The target is a DUF86 domain-containing protein from Desulfovibrionaceae, or possibly one domain of it: MNKTDLGIFKLLDDMRISSERILATLEGQTRESFLDSEASWAAQDIIARRLSIIGEAAASLSRKYPDFCEKHPEIPFRVIIGMRNILVHDYGAIDWMLVWNTIQQDIPPLFAHVCSLMQLLDAD

The starting binder is a nanobody, numbered sequentially along its chain rather than by an antibody scheme: QVQLVESGGGLVQPGGSLRLSCAASGFLSDYLLLSWVRQAPGEGFEWVSSIVRGSGAYDGDSAKGRFTTSRDDAKNTLYLQMSNLQPEDTGVYYCATLGSYGDSYDKGSWGQGTQVTVSS

In silico complex, binder last:
């Protein structure tokens, strides 16, 4: 794997690790249990941190490897970067219902896409 | 290391259907991600679809609306149901696993592939 592919692979792996942790943290959770901050503050803290890491990795990919991002529209980089900005800049005003809906809709396909790209890069 | 064997490929006419199977020597339920990947002659690998444990199937652009990915844990088998096949779908189809080990990447295992040919 060449230096450029290794750089891309590392940023994808950062996204994979955090996507996996989100999925693991929420396994068996319901919307109601997640939104109950007294019961789920630790899960909420983990999710906020992991979404921020995913957004930062996506921002780095877009800055350092724009040609790669253009070739792979299956990863919605603009949307993912936007999620990070909401969490980083407005943490005290986080809309946990929006976070829950975003995770259910976007994190599993992101995990599948990121892992698949990593497998393809490693197979080369 | 899990051993993966694809089957069900063959020659079909455009518009036809095939069901591919992937048998495993170990438990497929141990893997967070199960994928179908294909390679057309002279091309690179293309992601077709994946199943994420605890969630569902997610399709690449080429598969959306035409292919259905599923697994049967009792039979320990991953399936790809392909419909409305076109010449562009011709290639070798591989199943693949990815094991997750927290912070460490595990590249997983690939099968040997099964040939799909869509031709008049």
């Amino acid at each position: 794997m060449n230096k450029t592919d290794l750089g891309i692979f590392k940023l994808l792996d950062d996204m994979r690790i955090s996507s996996e942790r989100i999925l693991a943290t929420l396994e068996g959770q319901t919307r109601e249990s997640f939104l109950d901050s007294e019961a789920s503050w630790a899960a909420q803290d983990i999710i906020a941190r992991r979404l921020s890491i995913i957004g930062e990795a996506a921002a780095s990919l877009s800055r350092k490897y724009p040609d790669f991002c253009e070739k792979h529209p299956e990863i919605p980089f603009r949307v993912i970067i936007g999620m990070r900005n909401i969490l980083v800049h407005d943490y005290g005003a986080i809309d946990w219902m929006l976070v829950w809906n975003t995770i259910q809709q976007d994190i599993p396909p992101l995990f599948a896409h990121v892992c698949s790209l990593m497998q393809l890069l490693d197979a080369d | 290391q899990v051993q993966l064997v694809e089957s069900g490929g063959g020659l079909v006419q455009p518009g036809g259907s095939l069901r591919l199977s992937c048998a495993a020597s170990g438990f497929l339920s141990d893997y967070l991600l199960l994928s179908w990947v294909r390679q057309a002659p002279g091309e690179g690998f293309e992601w077709v679809s994946s199943i994420v444990r605890g969630s569902g199937a997610y399709d690449g652009d080429s598969a959306k609306g035409r292919f259905t990915t599923s697994r049967d844990d009792a039979k320990n088998t991953l399936y790809l149901q392909m419909s409305n096949l076109q010449p562009e779908d011709t290639g070798v189809y591989y199943c693949a696993t990815l094991g997750s080990y927290g912070d460490s990447y595990d590249k997983g295992s690939w099968g040997q592939g099964t040939q799909v040919t869509v031709s008049s």

The site is mostly helical and draws on two stretches of the target, F9 to E27 and Q104 to A123. Hydrophobic residues such as L23, P108, F111 and M118 sit among charged ones such as D13, R16, E20 and E27. The nanobody meets this surface with all three CDRs and with framework residues F45, W47 and W110.

Every structure and effect described here is computed by a prediction model, and none is measured. Each mutant is built on and compared with the parent sequence, meaning the best design up to that point.

For the mutant combining L98E and D103Y in CDR3, the predicted strength of binding grows. Binder L98 rests against target C115, whereas the new glutamate lies near target E20, a pairing of like charges. At binder position 103, a salt bridge to target R21 gives way to a tyrosine with no lasting contact. Nearby, binder Y101 picks up target M118, while Y105 lets go of F9 and M118. These contacts do not explain the gain, and neither substitution can be credited alone. Both enter the parent sequence.

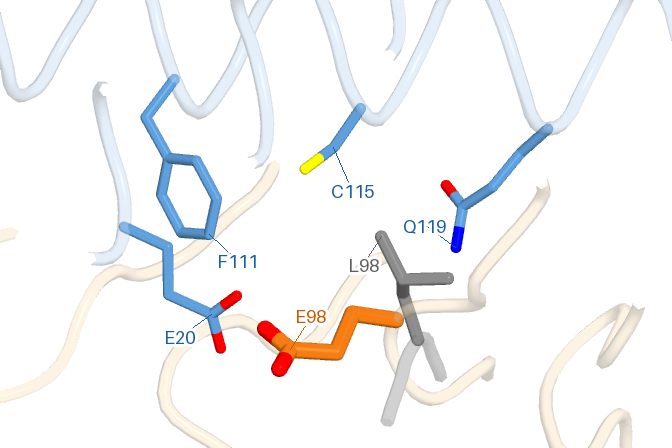
L98E is shown near target E20, F111, C115 and Q119, with the old side chain in gray, the new one in orange and target residues in blue. In every panel, a dashed line is a polar contact in that particular model; only those that persist from model to model count as bonds in the text.

As a result of Y101G in CDR3, predicted affinity holds. The tyrosine lies against target F9, M118 and D122, while glycine only grazes R16. Binder Y105 moves onto F9, which may offset part of the loss. The parent sequence keeps Y101.

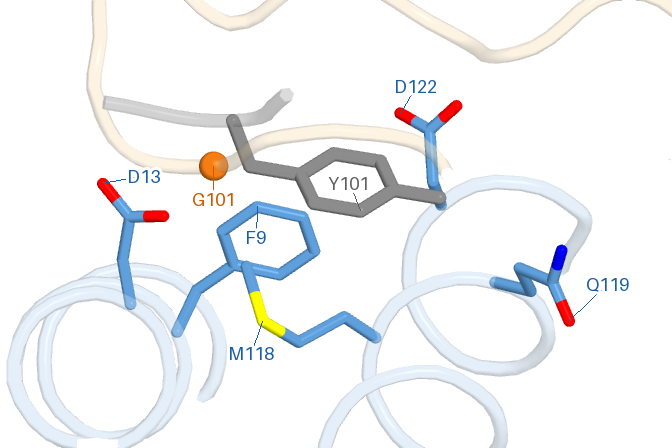
Y101G is shown with target F9, D13, M118, Q119 and D122.

Versus the parent sequence, the L32Y mutant is predicted to be a far weaker binder. In CDR1, the leucine nestles against target E20, L23 and F111. Tyrosine keeps these, adds A24 and hydrogen bonds to E27. Elsewhere, though, binder V52 shifts from target F111 to P108, S35 loses a hydrogen bond to target Q119, and Y105 replaces Y101 on target M118. The larger ring may disturb the surrounding fit more than its extra contacts can repay. L32 stays.

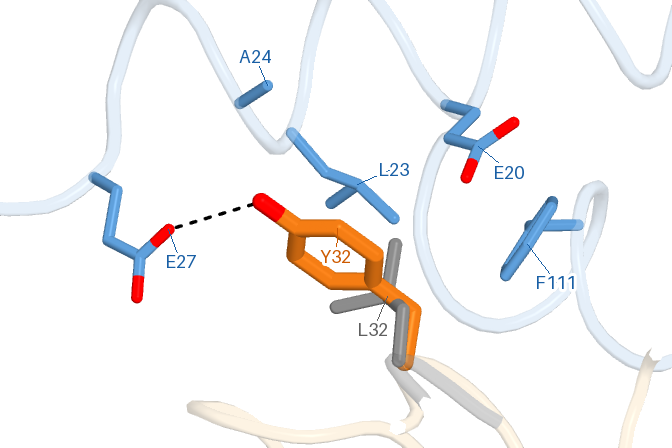
L32Y is shown with target E20, L23, A24, E27 and F111.

For the R53L mutant in CDR2, modelled binding weakens. The arginine forms a salt bridge with target E27, a loop residue, and leucine makes no consistent contact. Losing that charge pair is the likely cost, so R53 is retained.

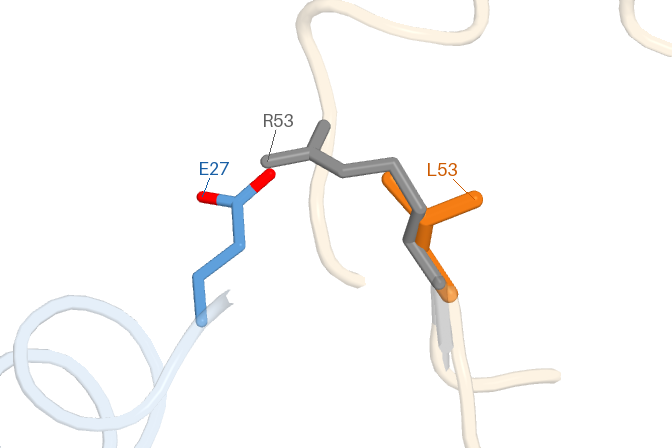
R53L is shown with target E27.

With S55Y, also in CDR2, predicted affinity increases. Serine touches target P108, while tyrosine spans both P108 and L23. A broad ring suits these nonpolar side chains and plausibly buries surface that serine leaves open. Y55 joins the parent sequence.

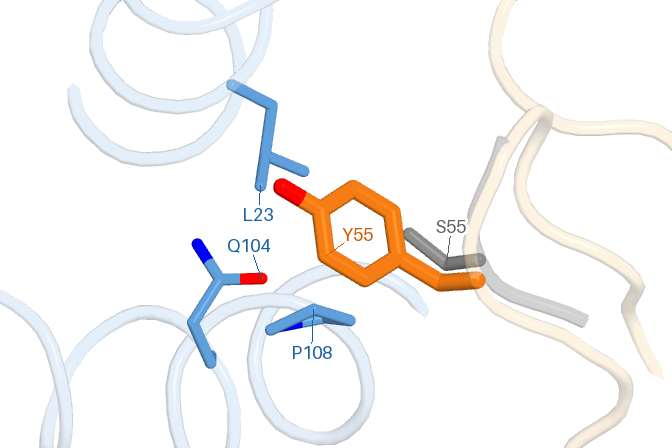
S55Y is shown with target L23, Q104 and P108.

Next to this new parent sequence, the Y58K mutant is expected to bind much more weakly. The CDR2 tyrosine covers target P108, P109 and A112. Lysine keeps the latter two and reaches H113, but leaves P108. Aromatic rings stack well on prolines, and a flexible, charged chain is probably a poor replacement. Y58 remains.

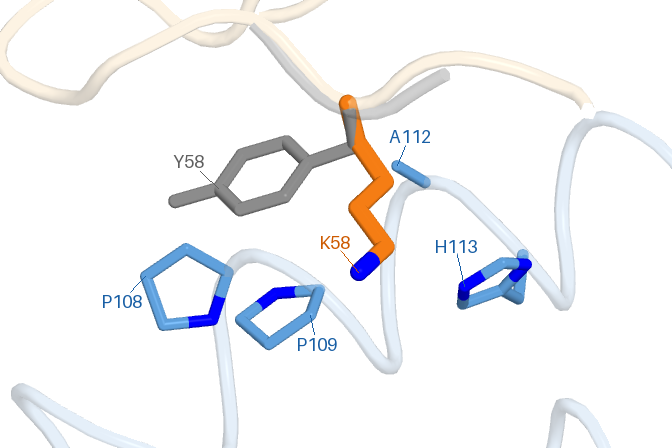
Y58K is shown with target P108, P109, A112 and H113.

For the mutant pairing Y58N with G99N, the computed strength of binding shrinks sharply. Asparagine at binder position 58 also keeps target P109 and A112 while losing P108. In CDR3, G99 brushes target R16, but N99 finds no regular partner, and binder V52 comes off target F111. The result fits a need for the ring at 58, although G99N could contribute too. Neither substitution is kept.

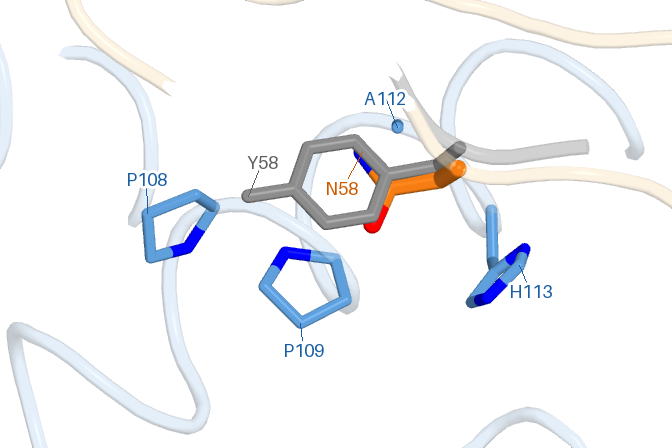
Y58N is shown with target P108, P109, A112 and H113.

As a result of S35K in CDR1 and S50L in CDR2, predicted affinity falls steeply. The two serines only skim target Q119 and A112, respectively. The lysine hydrogen bonds to target S116, the leucine lightly touches P108 and A112, and the whole nanobody shifts. Binder L33 loses target C115, F45 loses A123, and W47 trades S116 for A112 and a hydrogen bond to H113. One or both larger side chains may not fit the original pose. The serines stay.

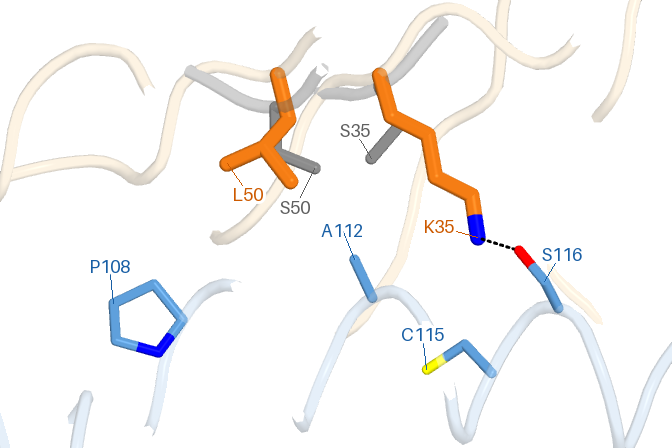
S35K and S50L are shown with target P108, A112, C115 and S116, with the old binder laid onto the new pose.

Versus the parent sequence, the Y101R mutant is probably an equally good binder in the model. Arginine gives up the tyrosine's contacts with target F9, M118 and D122 and makes only a glancing one with E20. Since glycine is tolerated too, this ring seems less important than its contacts suggest. The parent sequence is unchanged.

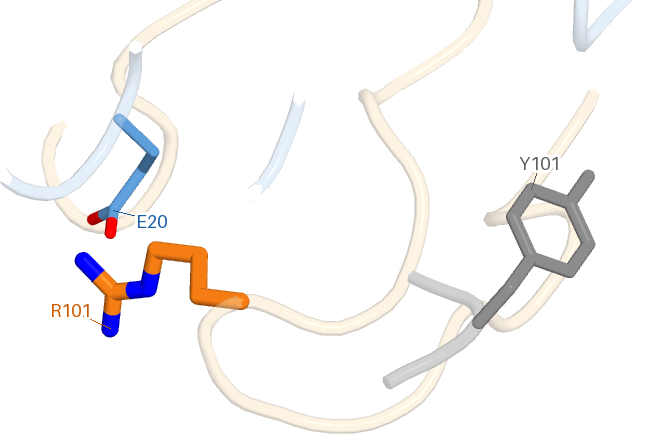
Y101R is shown with target E20, with the old binder laid onto the new pose.

For the R53Y mutant, the predicted strength of binding drops. Like leucine, tyrosine loses the salt bridge to target E27 and gains no stable contact. Binder V52 reaches target P108, Y103 reaches I17, and E98 is no longer close to target E20, but these changes do not make up the difference. Two uncharged replacements now point to the value of the positive charge, and R53 stays.

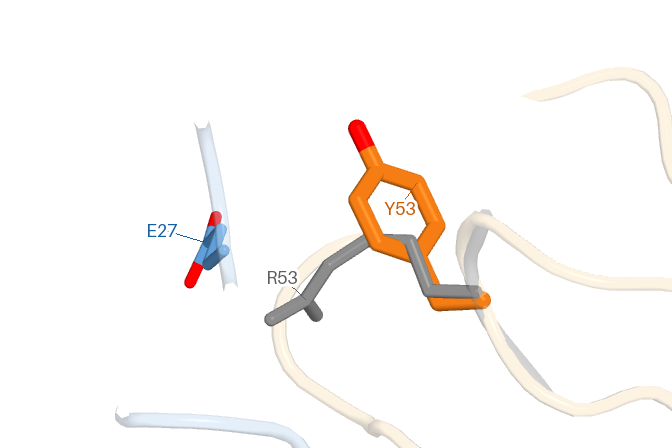
R53Y is shown with target E27.

With Y103T in CDR3, computed affinity is about the same. Neither residue holds a steady contact with the target, which suggests that the earlier gain from L98E and D103Y does not depend on an aromatic ring here. Y103 is left in place.

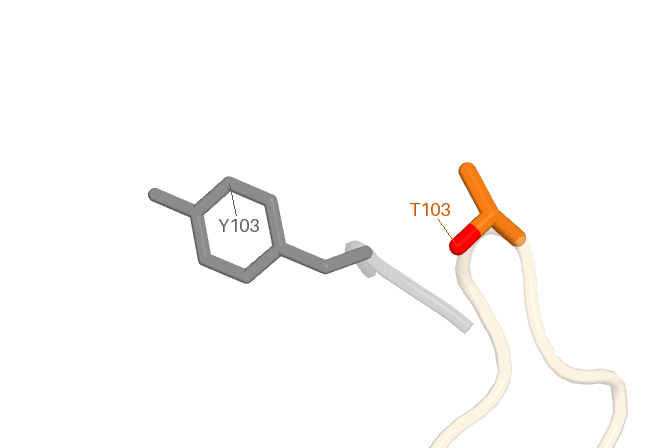
Y103T is shown with the old binder laid onto the new pose and no target residue close enough to draw.

Compared with the parent sequence, the V52I mutant is predicted to be the stronger binder. In CDR2, valine contacts target F111, while isoleucine reaches L23 and P108 as well. One extra carbon appears to fill the space among these hydrophobic residues while preserving the branched shape. I52 is carried forward.

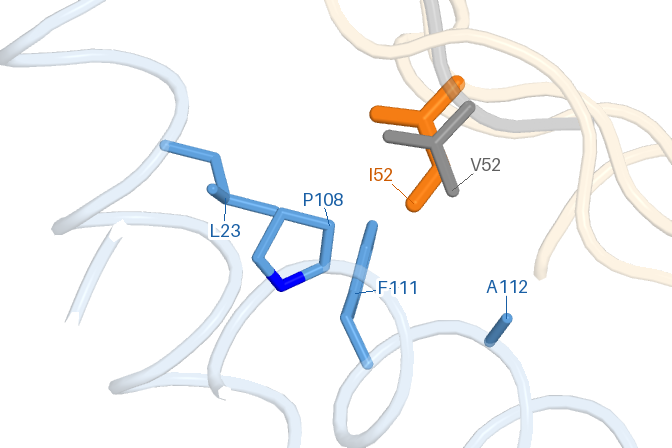
V52I is shown with target L23, P108, F111 and A112.

For the L32G mutant, modelled binding weakens greatly. Glycine gives up the leucine's packing against target E20 and F111. Some new contacts form elsewhere, but binder Y58 loses target A112, Y101 loses F9, and G99 loses a backbone hydrogen bond to R16. With both tyrosine and glycine faring badly, position 32 seems to need a medium-sized hydrophobic side chain. The leucine is kept.

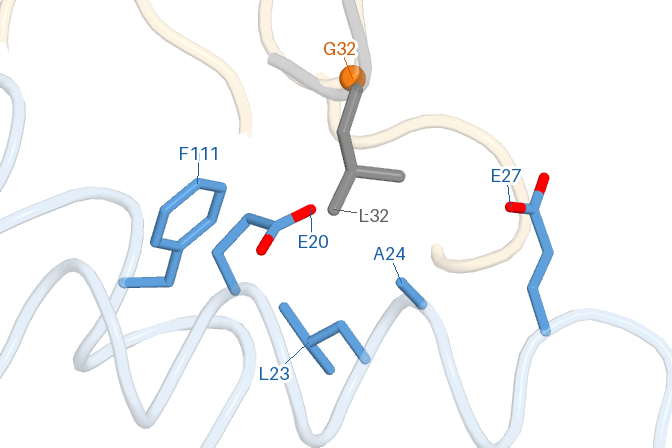
L32G is shown with target E20, L23, A24, E27 and F111.

As a result of G102M in CDR3, predicted affinity decreases sharply. The glycine backbone hydrogen bonds to target D13, whereas methionine loses that bond and just grazes R21. Neighboring binder Y101 also leaves target F9, M118 and D122. Because that ring can be replaced at little predicted cost, the likelier cause is the lost backbone bond or a loop shape that needs glycine. G102 remains.

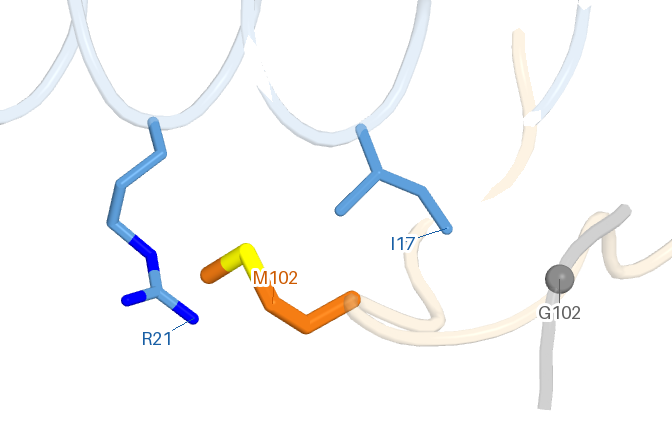
G102M is shown with target I17 and R21, with the old binder laid onto the new pose.

Versus the parent sequence, the mutant carrying Y55I and S100A is expected to be the weaker binder. In this parent, Y55 lies against target L23 and P108 and hydrogen bonds to the L23 backbone. Isoleucine retains only P108, much like the original serine. Binder position 100 in CDR3 has only slight contact with target R16 as either serine or alanine. Losing L23 is the more plausible cause, though the substitutions are not tested separately. Neither is adopted.

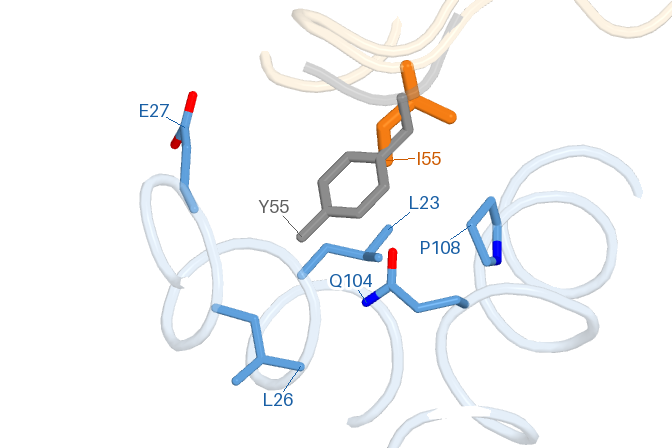
Y55I is shown with target L23, L26, E27, Q104 and P108.

The best design overall carries V52I, S55Y, L98E and D103Y. It has a confidently modelled interface and is predicted to bind far more strongly than the starting nanobody: QVQLVESGGGLVQPGGSLRLSCAASGFLSDYLLLSWVRQAPGEGFEWVSSIIRGYGAYDGDSAKGRFTTSRDDAKNTLYLQMSNLQPEDTGVYYCATEGSYGYSYDKGSWGQGTQVTVSS

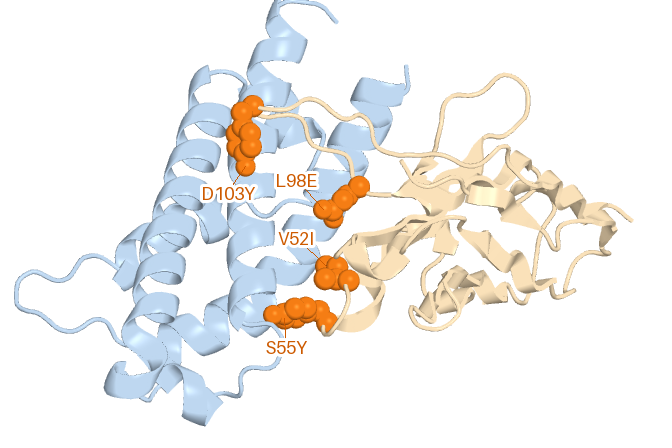
The final complex is shown with the target in pale blue, the binder in pale orange and the side chains that differ from the start as orange spheres.

The predictions favor close hydrophobic coverage of target L23, P108, P109, F111 and A112. On the binder, that means leucine at 32, isoleucine at 52, and tyrosines at 55 and 58, along with arginine at 53 to pair with target E27. In CDR3, they favor glycine at 102, whose backbone meets target D13, and support E98 and Y103 only as a jointly introduced pair. Positions 101 and 103 tolerate the replacements tried. Binder L33, F45, W47 and W110 also contact the target but are not varied.

The predictions argue against making position 32 much larger or smaller, removing the charge at 53 or the ring at 58, adding a bulky side chain at 102, and enlarging 35 and 50 together. Added contacts seem to help most when they extend the hydrophobic patch while leaving the surrounding fit intact.